Substitutions in a nanobody against a carboxymuconolactone decarboxylase family protein

The target is a carboxymuconolactone decarboxylase family protein.

Target sequence: MSQVELLTAEQAPLLAQPFYARGDPGPIVRALAHVPELMEPALSFIAAAFGPSQLDSRLKEIVVLRVSAANRCHYCIETHTGVAQRMCFSAEEIAALRREAPPPSAWGDVEHALLAFSDALSDHPDKATASLRPLFGEAEIVELVTVGSATIMLNRFATSLGLPA

Starting nanobody, numbered sequentially along the chain: QVQLVQSGGGLVQAGGSLRLSCAASVRIRNLILMGWYRQAPGKQRELVADIDDGGRKKYADSGKGRFTISRDNAKNTVYLQMNRLKPEDTAVYYCHALRYYYYLDEAWGQGTQVTVSS

The predicted pose of the binder on its target:
Amino acid sequence: MSQVELLTAEQAPLLAQPFYARGDPGPIVRALAHVPELMEPALSFIAAAFGPSQLDSRLKEIVVLRVSAANRCHYCIETHTGVAQRMCFSAEEIAALRREAPPPSAWGDVEHALLAFSDALSDHPDKATASLRPLFGEAEIVELVTVGSATIMLNRFATSLGLPA
Amino acid sequence: QVQLVQSGGGLVQAGGSLRLSCAASVRIRNLILMGWYRQAPGKQRELVADIDDGGRKKYADSGKGRFTISRDNAKNTVYLQMNRLKPEDTAVYYCHALRYYYYLDEAWGQGTQVTVSS
């Protein structure tokens, strides 16, 4: 199903080998290994965008999973469902983020703003931050847009290459 | 890459307490979550407790009310305080961490034996 061979450690060029040091690094890394010059910049950017920062990782994971669901990226939906399960999201919350159920009644303004942002970002980027402005400072808004945009990039990458979940 | 070094554990009588420690080779503020799993002989490895970077905690039913997870960012260490221990808590306990590094990156500690005698 993948549109390119997902390189094994034996197949990957020498420059890619550090990314295989701990076993199978997964489909994104195995696909990027075709273009080893892109691996470090791309993976470092993703790590900086998605990792812990002044924004709570829970808020970032809301955006990542919800954007992925809006774009119907199967690989990203399944991967980030797993992350959310481990990050203390309930089954009800995960179903909502996957767009399979309505938002939980316990969610407040912050969660609703993140859903509205995530749902709008791909098709209406010029209007997507409206929900965030009452609740977040400018640095936080820039970071949330960065997280959402990195997610869209990964959604397009994974979907166009047919990466398996 | 991330190395997790465990300490604590050992033999304790039922009703006793132990504190497990797990020190990380990277700043734990850079980890999405850390936690503890356990594996008794002949059983599957199971979650005991997780703590995420925001301080939210998750406990498995088996230790709920008896076990407390905590972290000390200055010491790069996560702790599991286990109180009112029972023989069924006997297992090898594993520290676990998750981060974004080369996308998703997991690490496990070496394991420590906890034995609860009746």
């Amino acid at each position: 199903m993948s549109q390119v061979e997902l390189l094994t450690a034996e197949q990957a060029p020498l420059l890619a080998q550090p990314f295989y040091a701990r076993g199978d690094p997964g489909p994104i890394v195995r696909a990027l290994a075709h273009v080893p010059e892109l691996m470090e910049p791309a993976l470092s950017f993703i790590a900086a965008a998605f990792g812990p920062s002044q924004l709570d990782s829970r808020l970032k994971e809301i955006v990542v999973l919800r954007v992925s669901a809006a774009n119907r990226c199967h690989y990203c939906i399944e991967t980030h469902t797993g992350v959310a399960q481990r990050m203390c999201f309930s089954a009800e919350e995960i179903a909502a983020l996957r767009r399979e159920a309505p938002p939980p009644s316990a969610w407040g303004d912050v969660e609703h703003a993140l859903l509205a942002f995530s749902d709008a970002l791909s098709d209406h980027p010029d209007k997507a931050t409206a929900s965030l402005r009452p609740l977040f400072g400018e640095a936080e808004i820039v970071e949330l847009v960065t997280v959402g945009s990195a997610t869209i990039m990964l959604n397009r990458f994974a979907t166009s290459l047919g990466l398996p979940a | 890459q991330v190395q997790l070094v465990q300490s604590g554990g050992g033999l304790v009588q039922a009703g006793g307490s132990l504190r497990l420690s797990c020190a990380a080779s990277v700043r734990i503020r850079n980890l999405i979550l850390m936690g503890w799993y356990r594996q008794a002989p002949g059983k599957q490895r199971e979650l005991v407790a997780d703590i995420d970077d925001g301080g939210r905690k998750k406990y498995a039913d088996s230790g709920k009310g008896r076990f407390t997870i905590s972290r000390d960012n200055a010491k790069n260490t996560v702790y599991l305080q286990m109180n009112r221990l029972k023989p069924e808590d006997t297992a090898v306990y594993y520290c676990h961490a998750l981060r974004y590094y080369y996308y998703l990156d997991e690490a496990w500690g070496q394991g420590t034996q906890v034995t609860v005698s009746s």

All structures and outcomes here come from comparing computed models of the complex, and none is measured.

1. If the starting binder is edited by R29F/K58M/Y103F, it is predicted to bind the target less strongly. In CDR3, Tyr103 lies against target Ile28, Ile46 and Thr79 and hydrogen bonds to His80, a bond that phenylalanine has no hydroxyl to make. In CDR2, methionine cannot replace the hydrogen bond from Lys58 to the backbone of target Gln85. Arg29 in CDR1 only grazes target Pro52. The variant cannot be placed reliably on the target, so the lost bonds are only a possible explanation. The starting design stays.

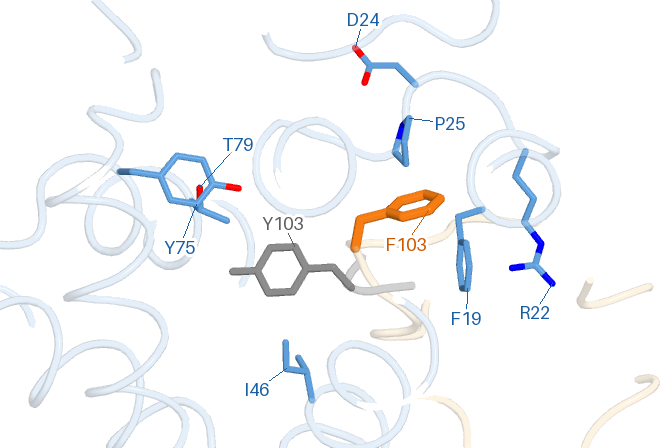
Y103F near target Ile46, Tyr75 and Thr79, with the old side chain in gray, the new one in orange and target residues in blue. Throughout, dashed lines are the polar contacts of just the one model drawn; the text follows the consensus of the predictions, so the two can differ.

2. Carrying D50I, the binder forms a predicted interaction that is stronger than that of the starting design. Asp50 in CDR2 hardly reaches target Arg86, whereas isoleucine rests against target Cys88. The gain belongs to this substitution alone, and probably comes from putting a nonpolar side chain where a carboxylate is costly to shield from water. D50I is carried forward.

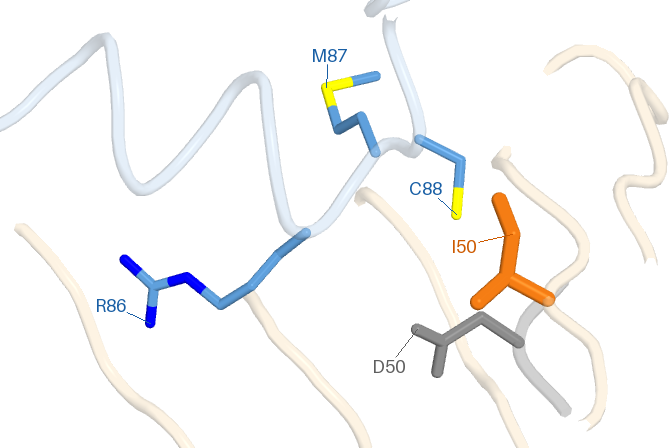
D50I beside target Arg86, Met87 and Cys88.

3. The modelled effect of L33I/G54E/Y103H is a large drop in target engagement relative to the best design so far. Before the change, binder Leu33 contacts target Arg86 and Met87, and binder Gly54 sits at the edge of target Asp56. Glutamate could repel that aspartate, and histidine offers less nonpolar surface than binder Tyr103 to target Ile28 and Ile46. No dependable pose emerges to check either idea, and the variant is dropped.

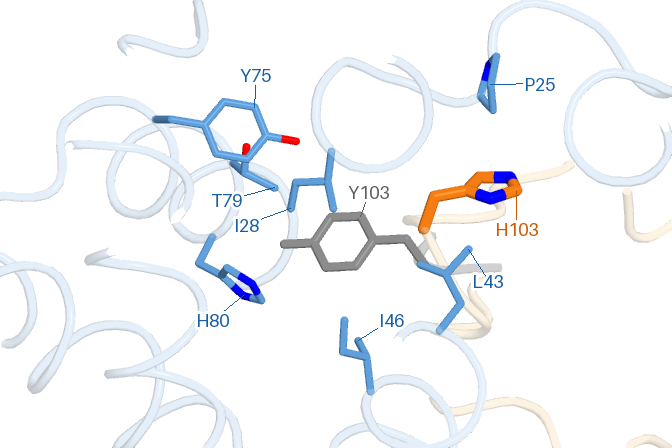
Y103H among target Ile28, Ile46, Thr79 and His80.

4. With L31F/K58F/E106F, the nanobody likely ranks above the best design so far as a binder. Binder Glu106 gives up a salt bridge to target Arg86, but the new phenylalanine lies against that arginine while its backbone hydrogen bonds to target Arg22. Binder Phe58 keeps the contact with target Cys88, and binder Phe31 stays as marginal to target Pro52 as the leucine. Binder Leu98 also gains a contact with target Val83. Better packing around CDR3 is a plausible cause, though no substitution is isolated. All three are kept.

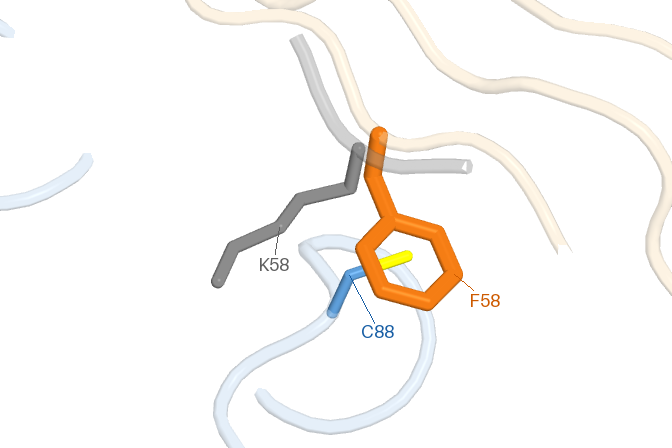
K58F next to target Cys88.

5. If the binder is edited by L33I/D52S/R56S/F58K, it is expected to bind more strongly than the best design so far. Binder Asp52 makes little contact, whereas serine hydrogen bonds to target Asp56 and touches target Arg58. R56S removes a positive charge from beside that arginine, although F58K puts another one near it. Binder Ile33 keeps target Met87 but lets go of Arg86. Binder Ile32 and Ile50 now also meet Met87, and framework Leu47 takes over Ile50's contact with target Cys88. The gain may reflect this shared repacking, and all four substitutions go forward.

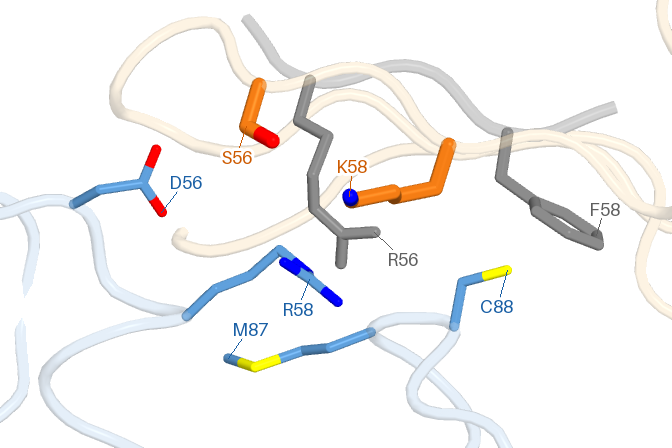
R56S and F58K with target Asp56, Arg58, Met87 and Cys88.

6. Carrying I32V/I33Y/G54V/L104V, the binder forms a computed interaction far weaker than that of the best design so far. The substituted positions keep their partners, and binder Tyr33 and Val54 even add contacts with target Arg86 and Asp56, respectively. The losses are next door: binder Ser52 parts from target Asp56 and Arg58, and binder Asp53 no longer sits snugly against target Ser57. Extra bulk may be nudging CDR2 out of place. None of these changes is kept.

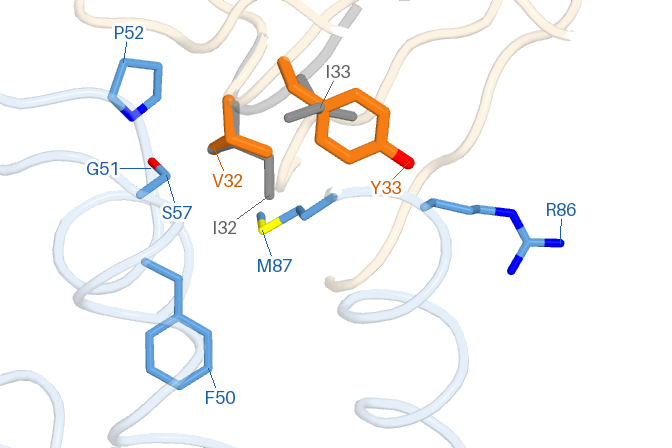
I32V and I33Y near target Gly51, Pro52, Ser57, Arg86 and Met87.

7. Predicted target engagement after I32F/K58M/Y103V is greatly reduced relative to the best design so far. Binder Ile32 fits among target Gly51, Pro52, Ser57 and Met87, where a phenyl ring may be too large. Valine may be too short to replace binder Tyr103 against target Ile28 and Ile46. Methionine removes a positive charge near target Arg58, but any benefit is not enough. The variant has no trustworthy pose, so these readings are tentative, and it is set aside.

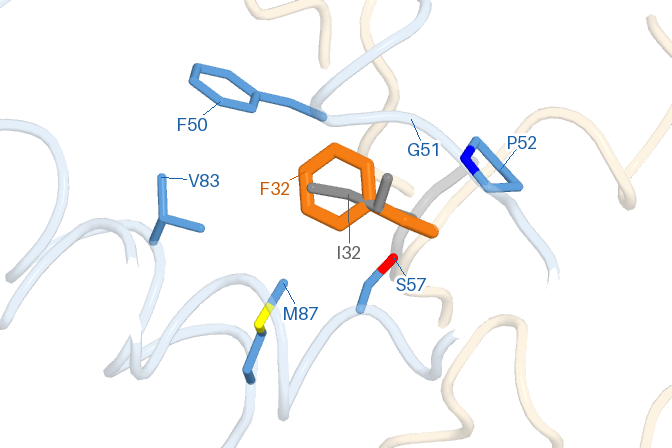
I32F among target Gly51, Pro52, Ser57 and Met87.

8. With Y100T, the nanobody likely ranks far below the best design so far. The ring of binder Tyr100 covers Ile46, Ala47 and Phe50 on a target helix, while threonine only brushes Ala47. Binder Leu98 also loses target Val83, and the backbone of binder Tyr101 loses its hydrogen bond to target Arg22. This single substitution suggests that the tyrosine both covers a nonpolar patch and holds the neighbouring loop in position. Tyr100 stays.

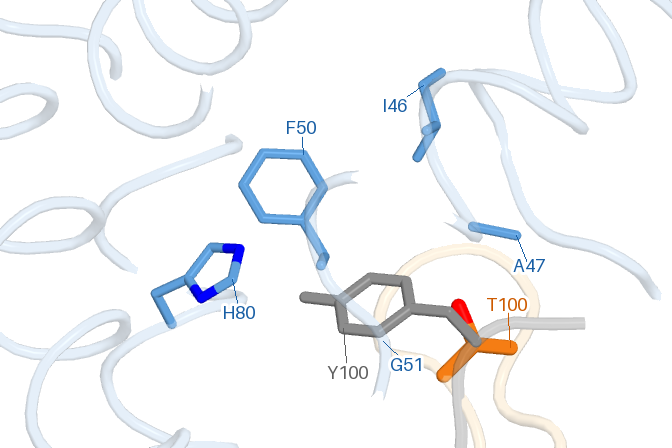
Y100T facing target Ile46, Ala47 and Phe50.

9. If the binder is edited by I50V/Y101R/D105Y, it is predicted to bind about as strongly as the best design so far. The shorter valine at binder position 50 loosens the contact with target Met87. Binder Tyr105 still leans on target Arg22 without the aspartate's salt bridge, and binder Arg101 keeps its backbone hydrogen bond to Arg22 and adds packing, while binder Tyr102 loses its own bond there. These changes may be individually mild or may cancel out. The best design so far is unchanged.

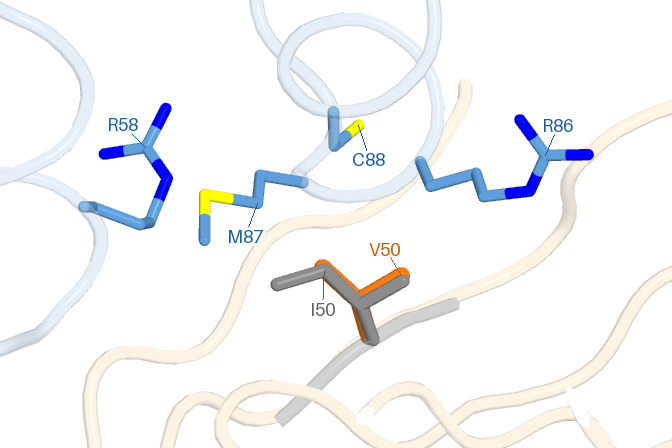
I50V near target Arg58, Arg86, Met87 and Cys88.

10. Carrying D53L/G54P/Y102F/Y103I, the binder has a modelled interaction much weaker than that of the best design so far. Leucine cannot make the hydrogen bonds from binder Asp53 to the side chain and backbone of target Ser57, and proline restricts a backbone that glycine leaves flexible. In CDR3, the substitutions alter Tyr102, which contacts target Phe19, and remove the Tyr103 ring from target Ile28 and Ile46. The variant's placement is too uncertain to tell which matters most, and it is not kept.

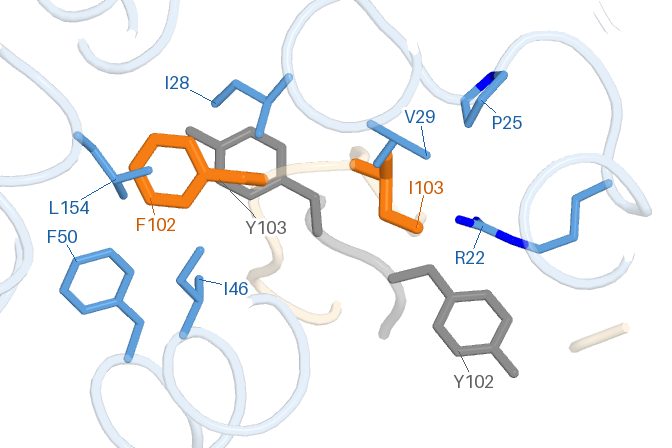
Y102F and Y103I, laid onto the earlier design's pose, near target Arg22, Pro25, Ile28 and Ile46.

11. The computed effect of Y100L/Y103K/L104I is sharply reduced engagement compared with the best design so far. Binder Leu100 contacts target Val83 instead of Ile46, Ala47 and Phe50. Binder Lys103 leaves target Ile28 and Ile46 for Pro25 and the backbone of Asp24, and binder Ile104 keeps target Val83 while adding Thr79. The new contacts apparently cannot make up for taking both aromatic rings off the nonpolar surface around target Ile46. The variant is discarded.

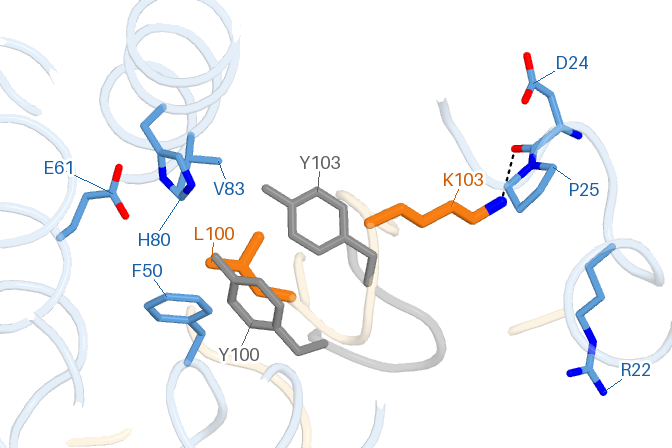
Y103K and Y100L with target Asp24, Pro25, Phe50 and Val83.

12. With L104Y/D105N/F106D, the nanobody probably ranks below the best design so far. Binder Tyr104 reaches target His80 as well as Val83, but binder Asn105 has no lasting contact to replace the salt bridge with target Arg22. Binder Asp106 forms a salt bridge with target Arg86, while binder His96 loses its hydrogen bond and packing there. The new charge pair thus comes alongside losses at both arginines, which may explain the decline. Nothing is carried forward.

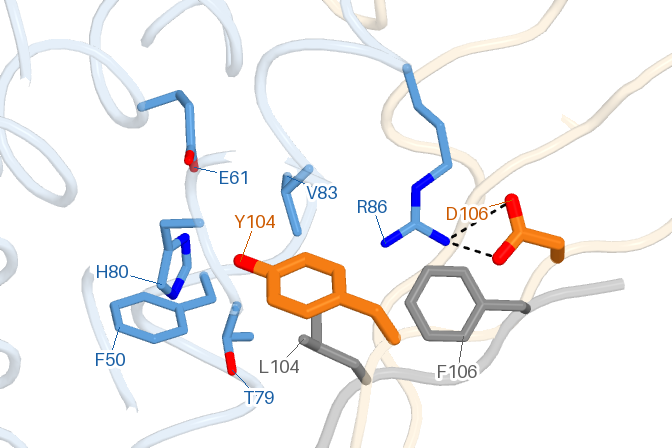
L104Y and F106D beside target His80, Val83 and Arg86.

13. If the binder is edited by I32H/Y102K/L104S/D105W, it is expected to bind far less strongly than the best design so far. Binder His32 gains a hydrogen bond to the backbone of target Phe50 but gives up Met87, and binder Lys102 touches target Ala47 in place of Phe19 and Arg22. Binder Ser104 and Trp105 find no stable partners, where their predecessors hold target Val83 and Arg22. The whole pose shifts, plausibly because CDR3 loses several supports at once. The variant is dropped.

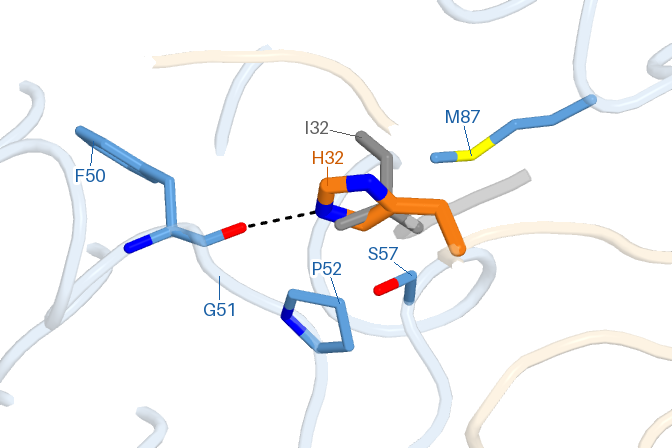
I32H among target Phe50, Gly51, Pro52, Ser57 and Met87.

14. Carrying D53Y, the binder forms a predicted interaction weaker than that of the best design so far. Binder Asp53 sits near the like charge of target Asp56, but it also hydrogen bonds to the side chain and backbone of target Ser57. Tyrosine rests on target Pro52 and Ser53 without those bonds, and binder Ser52 loses its bond to target Asp56. The polar network seems to be worth more than relief from the repulsion, so Asp53 stays.

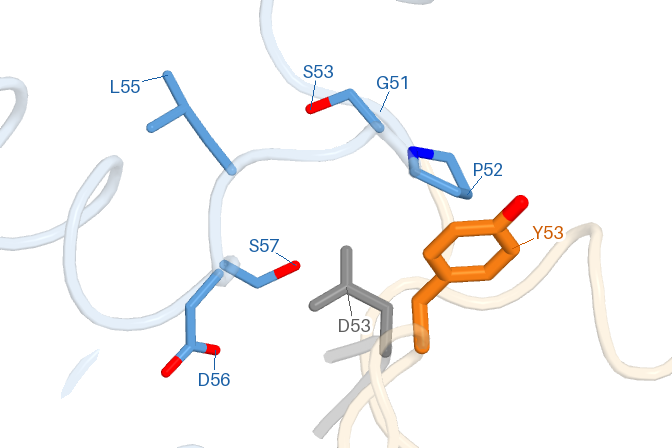
D53Y near target Pro52, Ser53, Asp56 and Ser57.

15. Modelled engagement with R29S/S56R/D105S/F106D falls far short of the best design so far. Binder position 29 remains peripheral, while Arg56 returns to its place beside the like-charged target Arg58. Binder Ser105 offers target Arg22 a hydrogen bond instead of a salt bridge, and binder Asp106 swaps ring packing on target Arg86 for a salt bridge. Binder Ile50 also loses target Met87. Several of these changes could contribute, and none is retained.

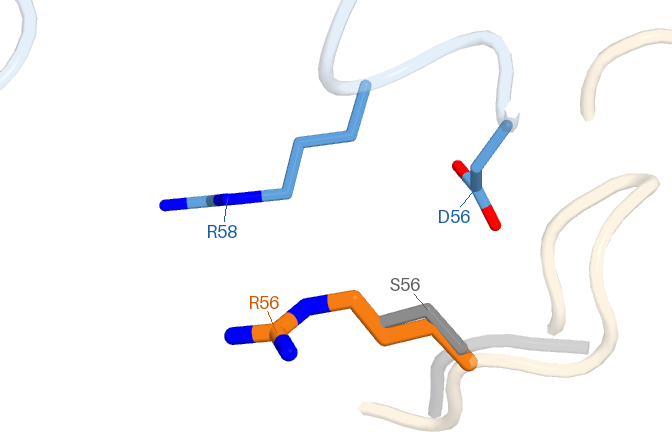
S56R beside target Asp56 and Arg58.

16. With I33L/G54N/Y100R/F106Y, the nanobody likely ranks far below the best design so far. Binder Leu33 adds a contact with target Arg58, binder Asn54 meets target Leu55 and Asp56, and binder Tyr106 hydrogen bonds to target Arg86. Binder Arg100, however, keeps only target Phe50 and leaves Ile46 and Ala47. Given variant 8, losing the tyrosine is the leading suspect, though it is not isolated here. The variant is set aside.

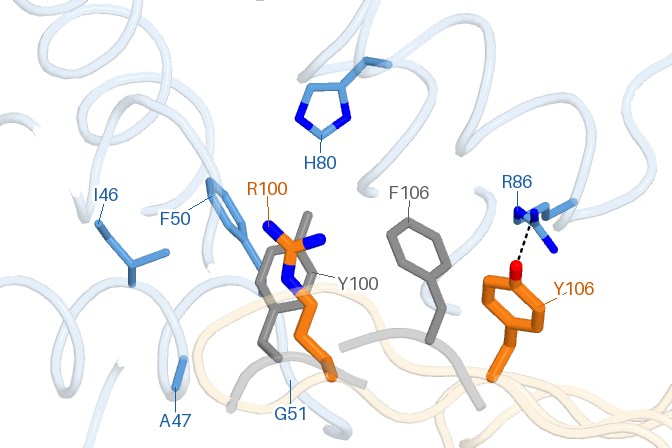
Y100R and F106Y with target Ile46, Ala47, Phe50 and Arg86.

17. If the binder is edited by I50D, it is predicted to bind much less strongly than the best design so far. The restored aspartate still touches target Met87 and gains a salt bridge with target Arg58, and binder Ser56 adds hydrogen bonds, so the contacts alone do not explain the drop. A cost for partly burying the charge would fit both this result and variant 2. Ile50 stays.

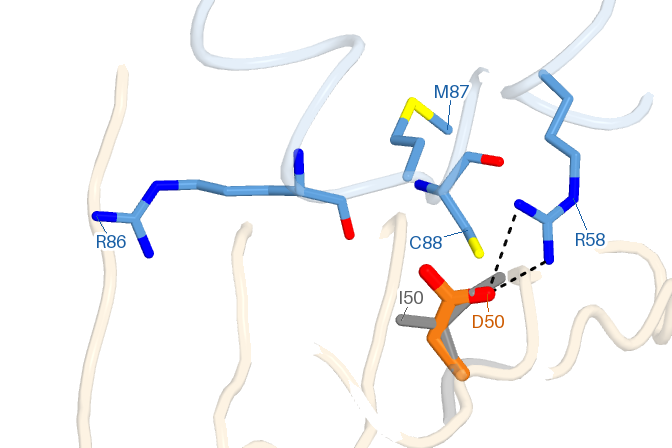
I50D near target Arg58, Arg86, Met87 and Cys88.

18. Carrying I50D/L104V/F106D, the binder forms a computed interaction weaker than that of the best design so far. Binder Asp50 leaves target Met87 and pairs with target Arg58, while binder Val104 contacts target Val83 and Arg86. Binder Asp106 pairs with Arg86, and as in variant 12, binder His96 loses its hold on that arginine. The decline is milder than with I50D alone, for reasons the contacts leave unclear. The variant is not kept.

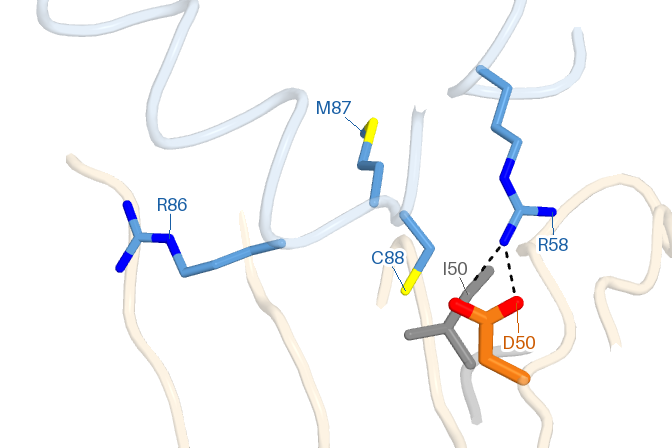
I50D in this variant, with target Arg58, Arg86, Met87 and Cys88.

The best design overall is variant 5, which differs from the start by L31F/L33I/D50I/D52S/R56S/E106F. It is predicted to be a far better binder than the starting nanobody, and its interface is modelled with confidence.

Final sequence: QVQLVQSGGGLVQAGGSLRLSCAASVRIRNFIIMGWYRQAPGKQRELVAIISDGGSKKYADSGKGRFTISRDNAKNTVYLQMNRLKPEDTAVYYCHALRYYYYLDFAWGQGTQVTVSS

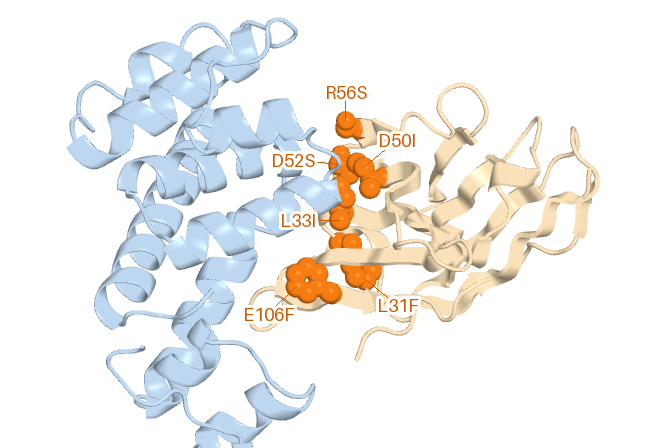
The whole final complex, with the target in pale blue, the binder in pale orange and side chains that differ from the start as orange spheres.

Against this target, the predictions favor an aromatic CDR3. The clearest case is binder Tyr100 on target Ile46, Ala47 and Phe50. Binder Tyr103 covers target Ile28 and Ile46, and every variant replacing it fares worse, though always alongside other substitutions. Binder Tyr102 meets target Phe19, and binder Leu98 and Leu104 meet target Val83. Target Arg22 is held by the CDR3 backbone and Asp105, whose salt bridge appears dispensable in variant 9. At target Arg86, the favored partners are binder His96 and a phenylalanine at 106.

Around target Met87 and Cys88, the predictions favor aliphatic side chains: binder Ile32, Ile33, Leu47 and especially Ile50. Beside target Asp56 and Ser57, they favor small hydrogen-bonding residues, binder Ser52 and Asp53. The best-supported things to avoid in the binder are aspartate at 50, a small residue like threonine at 100 and a ring in place of Asp53. Replacing Ile32 or Gly54, or putting aspartate at 106, also accompanies losses, but is tested only in combinations. In these models, a new salt bridge is generally a poor trade for a well-fitted nonpolar side chain.